Nanobody edits on the helical surface of Enterocin A Immunity

The nanobody covers a mostly helical surface of Enterocin A Immunity, a protein from Enterococcaceae. The patch includes a short loop and mixes hydrophobic side chains with polar and charged ones. All structures here are computed rather than measured, so every effect on binding is a prediction too.

Target sequence: MKDIKILKTQYQILLDNLIHYGDKSNIPQIQTIKYILNLLDSNPDMTQIKTMNESLYPPRGGLGEFYVWDDDYDKRIDLNEPIDKAKSITWEILMKD

Starting nanobody: EVQLVESGGGLVQAGGSLRLSCAASGSIPEILAMGWYRQAPGKQRVVVASITTRGAAVYSNSVKGRFTISRDNAKNTVYLQMNSLKPEDTAVYYCWLKDEYLDDYWGQGTQVTVSS

Numbering is sequential along each chain, with no antibody scheme. Target residues are labelled as such, and all others belong to the binder, whose binding loops are CDR1, CDR2 and CDR3. Each design is made from, and compared with, the parent sequence, meaning the best one so far.

What does A33M/D103Q do to the starting nanobody?

Prediction: The design is inferior by the score and is dropped. In the parent sequence, A33 in CDR1 grazes target I19, and D103 in CDR3 forms a salt bridge with target K24. The edited nanobody cannot be placed reliably on the target. Added bulk at 33 or lost charge at 103 could be responsible.

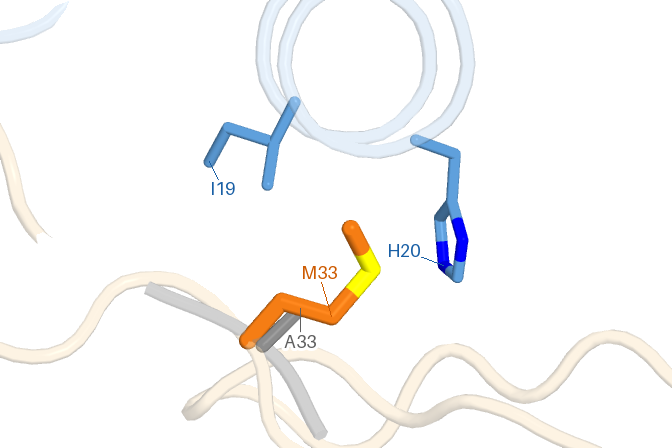
A33M beside target I19 and H20, with the old side chain gray, the new one orange and target residues blue. Here and below, any dashes link polar atoms that lie close in one sampled model; only those that persist from model to model count as bonds in the text.

How does I51F/D104E fare?

Prediction: It is superior by the score and becomes the parent sequence. I51 in CDR2 only brushes target H20, while F51 and both acids at 104 lack lasting target contact. The nanobody shifts, however: E30 pairs with target K34, and T52 hydrogen-bonds to target D16. S50 releases target H20, and R54 leaves target Q12 and D16. The edited residues' own contacts do not explain the gain, which may be indirect.

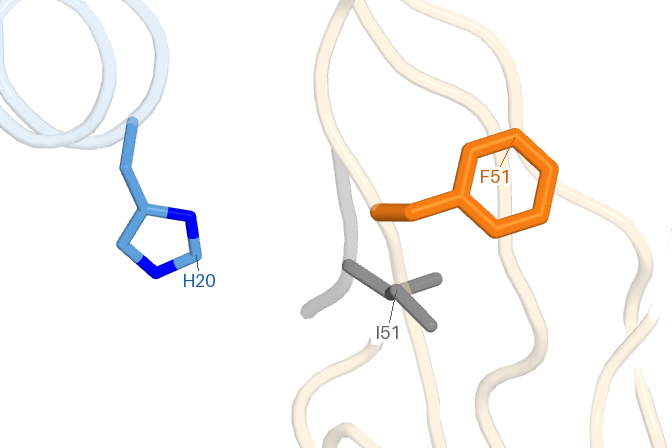
I51F with target H20.

What follows from E100T/Y101E in CDR3?

Prediction: This design is far inferior by the score. T100 loses a faint touch on target I27 and Q31, and E101 lacks the backbone hydrogen bond that Y101 makes to target K24. Elsewhere, the bridge from E30 to target K34 disappears and framework residues meet the target. A new acid near a lysine evidently does not guarantee a salt bridge.

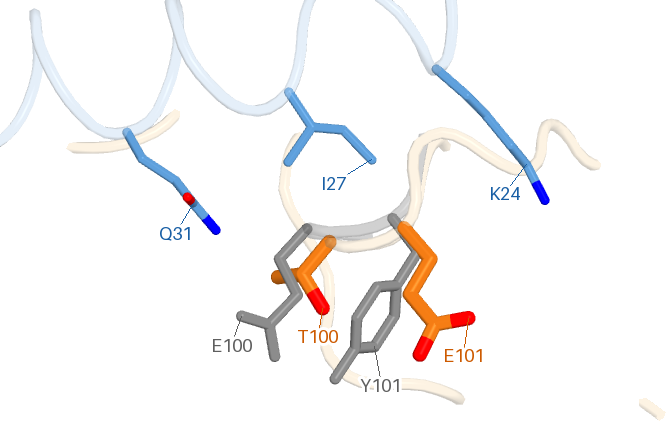
Y101E and E100T near target K24, I27 and Q31.

What happens with E30Q/R54L/E100N?

Prediction: The result is far inferior by the score, with no dependable binding geometry. In the parent sequence, E30 pairs with target K34, while R54 lies against target L37, hydrogen-bonds to target N38 and pairs with target D41. E100 hardly reaches the target. Removing the charges behind those salt bridges is a plausible cause, though no edit is isolated.

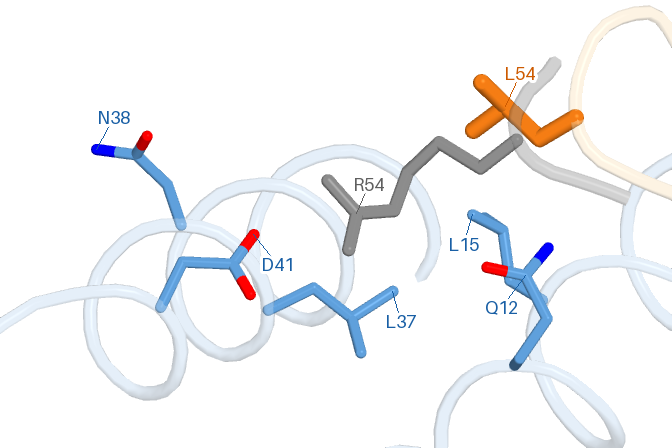
R54L among target Q12, L15, L37, N38 and D41.

How does E30D/T53S/L102F compare?

Prediction: By the score, it is inferior. D30 loses the salt bridge to target K34, probably because aspartate has a shorter reach, and S53 lacks the backbone hydrogen bond from T53 to target Q12. F102 adds target G22 and K24 to leucine's contacts with target D23, I27 and I30, while Y101 loses its bond to target K24. These mixed changes obscure each edit's effect.

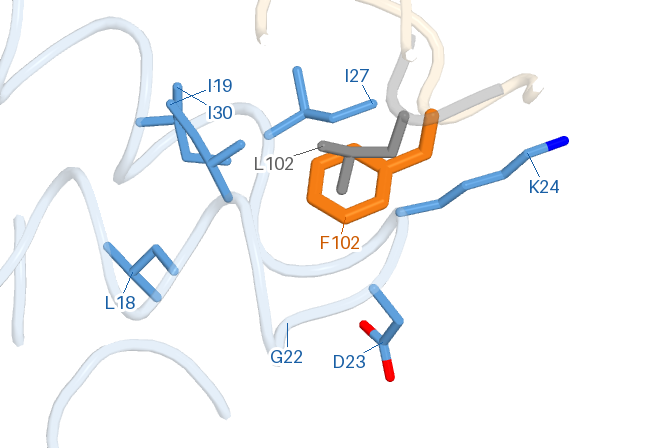
L102F with target G22, D23, K24, I27 and I30.

What is the effect of F51I/R54S/Y101F?

Prediction: The design is superior by the score. Position 54 gives up target L37, N38 and D41, and the small serine instead rests against target Q12 and hydrogen-bonds to target D16. The restored I51 skims target H20, to which S50 and the A56 backbone now hydrogen-bond, suggesting a better seat for CDR2. F101 keeps the backbone bond to target K24, which needs no tyrosine hydroxyl. The parent sequence now carries R54S/Y101F/D104E.

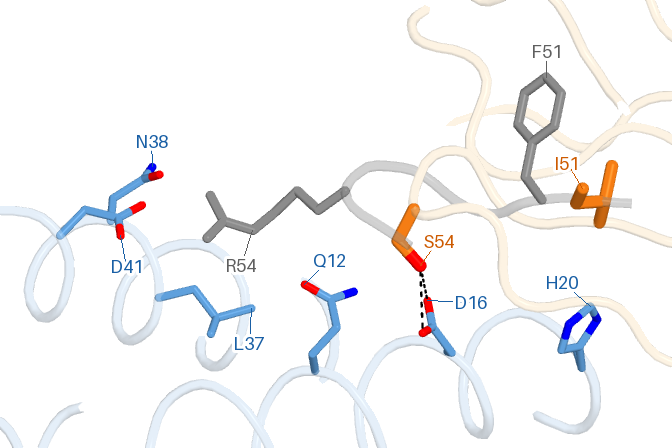
R54S and F51I with target Q12, D16, H20, L37, N38 and D41.

Where does A33G/S50P/I51F lead?

Prediction: It is far inferior by the score, and no trustworthy complex emerges. A33 and I51 make only glancing contacts, with target I19 and H20 respectively, but S50 hydrogen-bonds to that histidine. Proline removes the hydroxyl and constrains the backbone, while glycine adds flexibility, so the binding surface may be distorted.

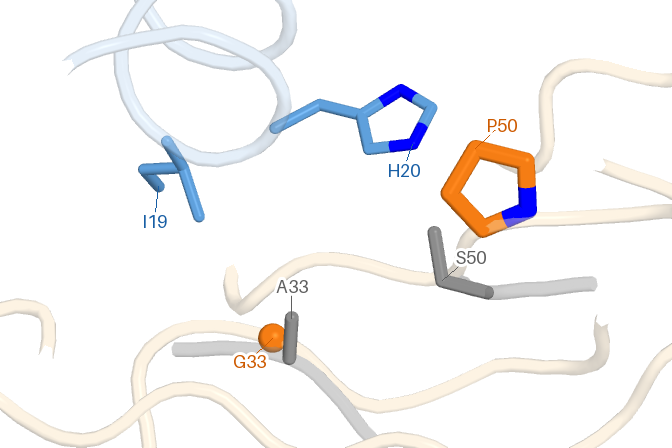
S50P and A33G beside target I19 and H20.

What about S54R/A56S/D103N?

Prediction: This combination is inferior by the score. S56 adds a hydrogen bond to target H20 and R54 makes one to target Q12, but positions 54 and 52 both lose theirs to target D16. Neutral N103 reduces the salt bridge with target K24 to a hydrogen bond. The new polar contacts apparently fail to repay what is lost at these charged target residues.

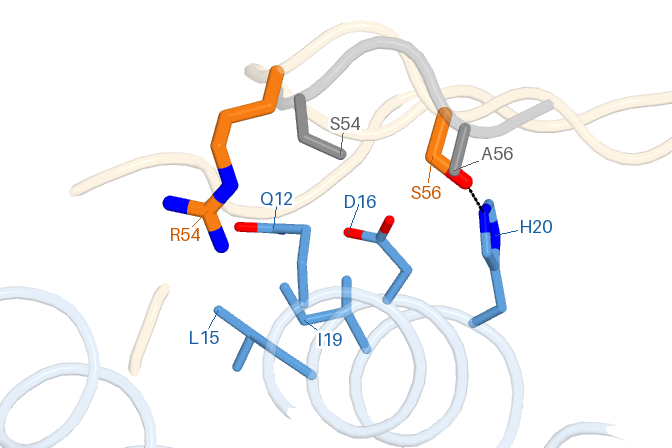
A56S and S54R near target Q12, D16 and H20.

What does A57Q/V58I change in CDR2?

Prediction: The design is inferior by the score. Position 57 has no sustained target contact as either residue. I58 keeps valine's packing against target H20 and extends to target Y21. The contacts do not account for the decline, and touching more of the target is not necessarily a benefit.

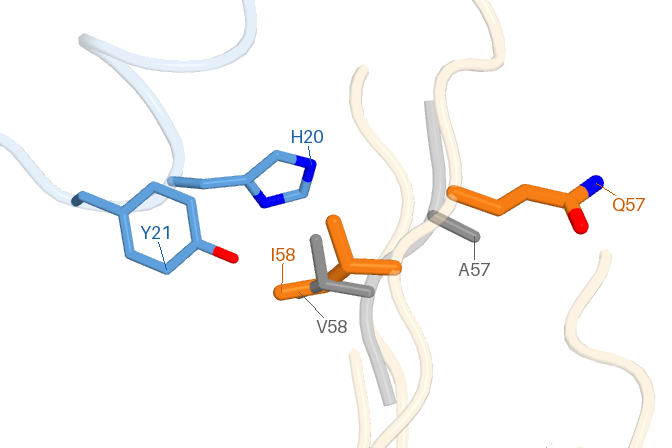
V58I and A57Q with target H20 and Y21.

How does K98I/L102I turn out?

Prediction: It proves inferior by the score. K98 donates a hydrogen bond to the backbone of target I19, which an isoleucine side chain cannot do. I102 gains a backbone bond to target K24 and still meets target I27, but loses leucine's contact with target D23 and I30. Both the missing donor and the narrower packing may matter.

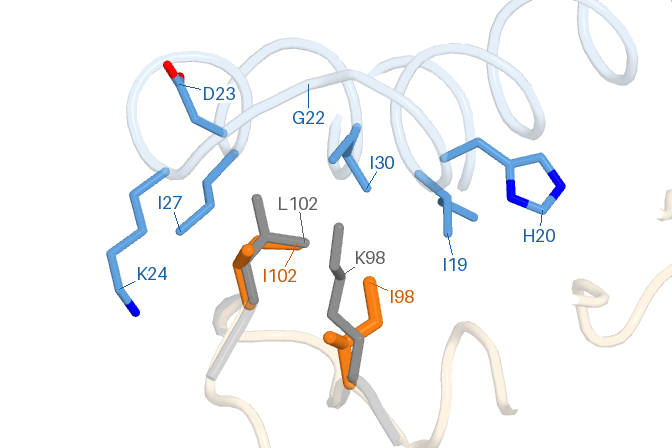
L102I and K98I with target I19, D23, K24, I27 and I30.

What comes of L32F/S54R/K98M?

Prediction: By the score, the design is far inferior, and its position on the target is uncertain. In the parent sequence, L32 nestles against target I19, K98 bonds to that residue's backbone, and S54 bonds to target D16. Larger side chains at 32 and 54 may crowd the helix, while methionine lacks lysine's hydrogen-bonding amine.

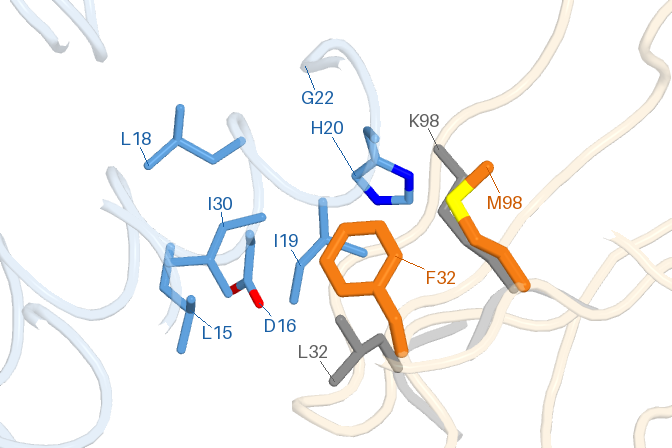
L32F and K98M laid onto the earlier design's pose, near target L15, D16, I19 and H20.

How does the nanobody respond to S54N/K98T?

Prediction: The pair is far inferior by the score. N54 still touches target Q12 but loses serine's hydrogen bond to target D16, and T98 no longer reaches the backbone of target I19. Both replacements are polar, which suggests that side-chain length and geometry matter beyond polarity alone.

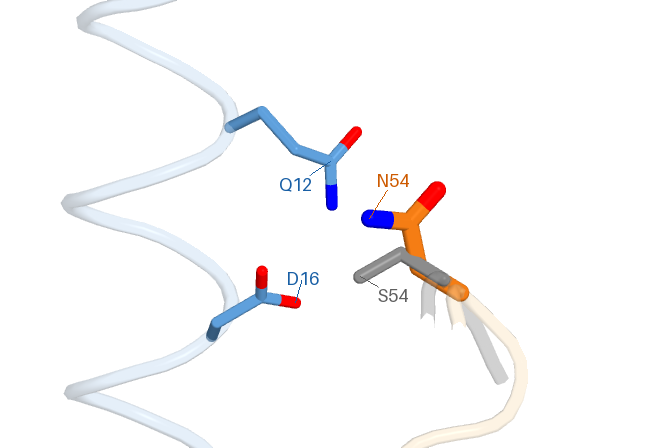
S54N beside target Q12 and D16.

What results from S50G/T52I/D103S?

Prediction: It is far inferior by the score and yields no reliable placement. The edits remove the S50 hydroxyl that bonds to target H20, the T52 hydroxyl that bonds to target D16, and the D103 charge that pairs with target K24. Isoleucine might preserve threonine's packing against target I19 and H20, but cannot supply its polar chemistry.

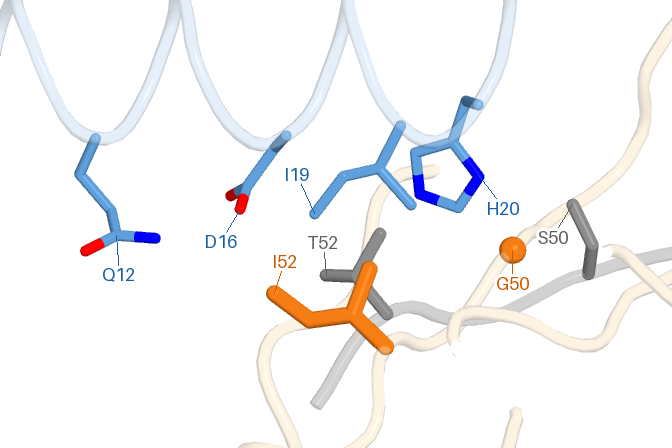
T52I and S50G with target Q12, D16, I19 and H20.

Where does S50K/L102F stand?

Prediction: The design is superior by the score, and both edits join the parent sequence. K50 bonds to the backbone of target H20, replacing serine's bond to that residue. F102 retains contact with target D23, K24, I27 and I30 and adds target G22, so its broad ring may suit this junction of loop and helix. S54 gains a hydrogen bond to target Q12, while F101 loses its bond to target K24. L102F also appears in the inferior E30D/T53S/L102F design, so it cannot take the credit alone.

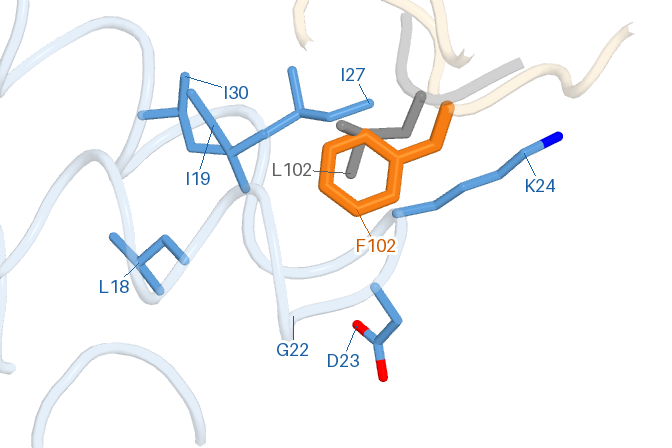
L102F against target G22, D23, K24, I27 and I30.

What does A33K/V58L bring?

Prediction: It is far inferior by the score. Where alanine scarcely meets target I19, K33 packs against target I19 and H20 and bonds to their backbone. L58 adds target Y21 to valine's contact with target H20. However, K50 and K98 lose their bonds to the same backbone stretch, and D103 loses its bridge to target K24. The new lysine may displace better-placed partners.

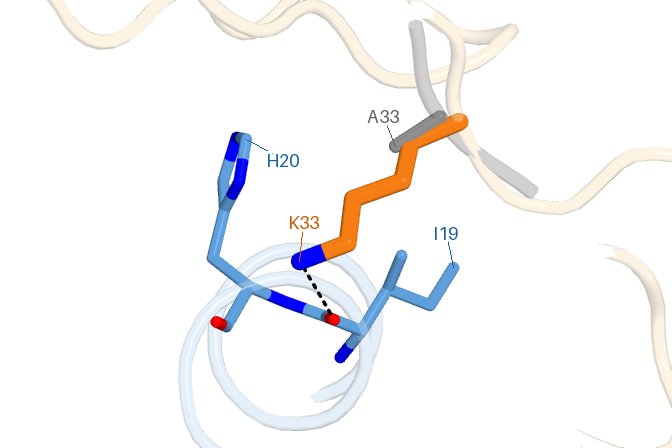
A33K beside target I19 and H20.

How does A56Q/F102E perform?

Prediction: This design is far inferior by the score. Q56 keeps alanine's contacts and adds a hydrogen bond to target H20, and F101 regains its backbone bond to target K24. E102, though, loses the ring's contact with target G22 and I30. Placing a carboxylate beside acidic target D23 and hydrophobic target I27 is probably costly.

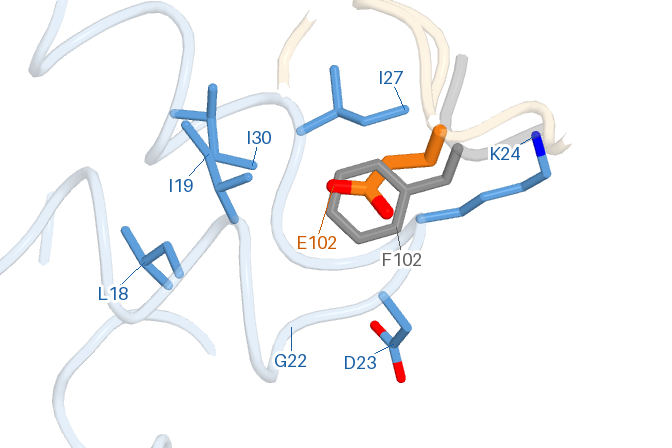
F102E with target G22, D23, K24, I27 and I30.

What is the outcome of E100H/F102Y?

Prediction: By the score, it is inferior. Position 100 only grazes target I27, before and after. Y102 preserves the ring's packing and adds a hydrogen bond to the backbone of target L18, but D103 no longer pairs with target K24. That loss, or the cost of drawing a hydroxyl out of water, may outweigh the new bond.

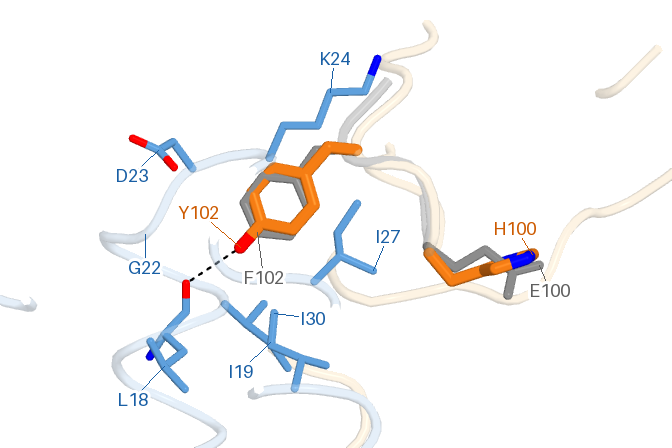
F102Y and E100H near target L18, D23, K24, I27 and I30.

What happens with L32R/S54V?

Prediction: The design is far inferior by the score, with no convincing arrangement on the target. Arginine puts a charge where L32 lies against hydrophobic target I19. Valine removes the hydroxyl with which S54 can bond to target Q12 and D16. Either mismatch could explain the result.

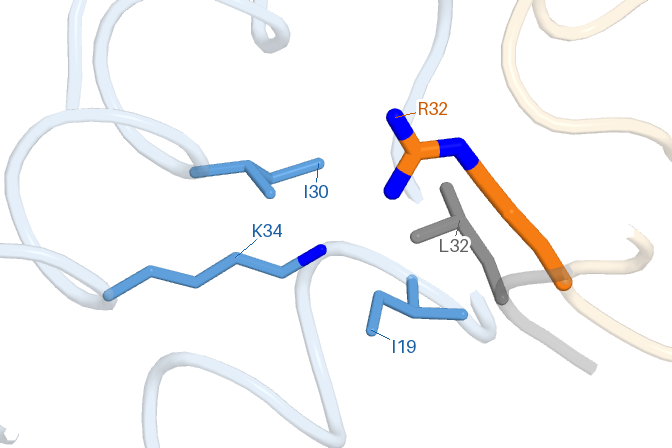
L32R near target I19, I30 and K34.

The best design overall carries S50K/R54S/Y101F/L102F/D104E. It is far superior to the starting nanobody by the score, and its interface is predicted with confidence.

Final sequence: EVQLVESGGGLVQAGGSLRLSCAASGSIPEILAMGWYRQAPGKQRVVVAKITTSGAAVYSNSVKGRFTISRDNAKNTVYLQMNSLKPEDTAVYYCWLKDEFFDEYWGQGTQVTVSS

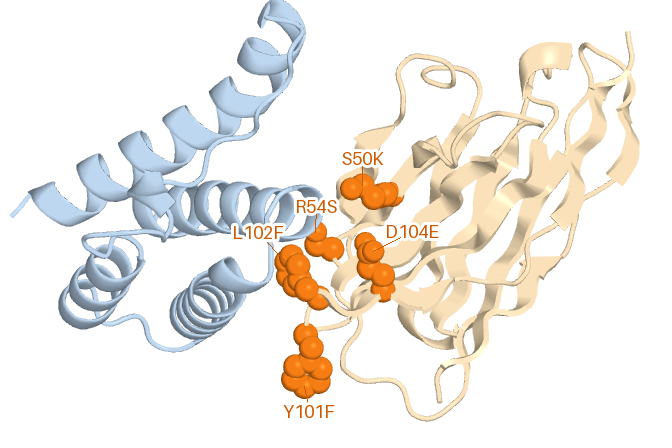
The whole final complex, with the target pale blue, the binder pale orange and side chains that differ from the start as orange spheres.

What does this target want from a binder?

The predictions favor compact CDR2 residues along target Q12, D16 and H20: hydroxyl-bearing T52 and S54 for hydrogen bonds, with A56 and V58 for close packing. They favor long donors, K50 and K98, reaching the backbone of target H20 and I19. Hydrophobic contact comes from L32 on target I19 and F102 beside target I27 and I30, while the acids E30 and D103 pair with target K34 and K24.

The predictions disfavor designs that put bulk at 33, charge at 32 or 102, or proline at 50, and those that give up K98, D103 or the bonds to target D16. Because the edits come in groups, these preferences are inferences. Across them, a new contact often fails to improve predicted binding when an established one is lost in exchange.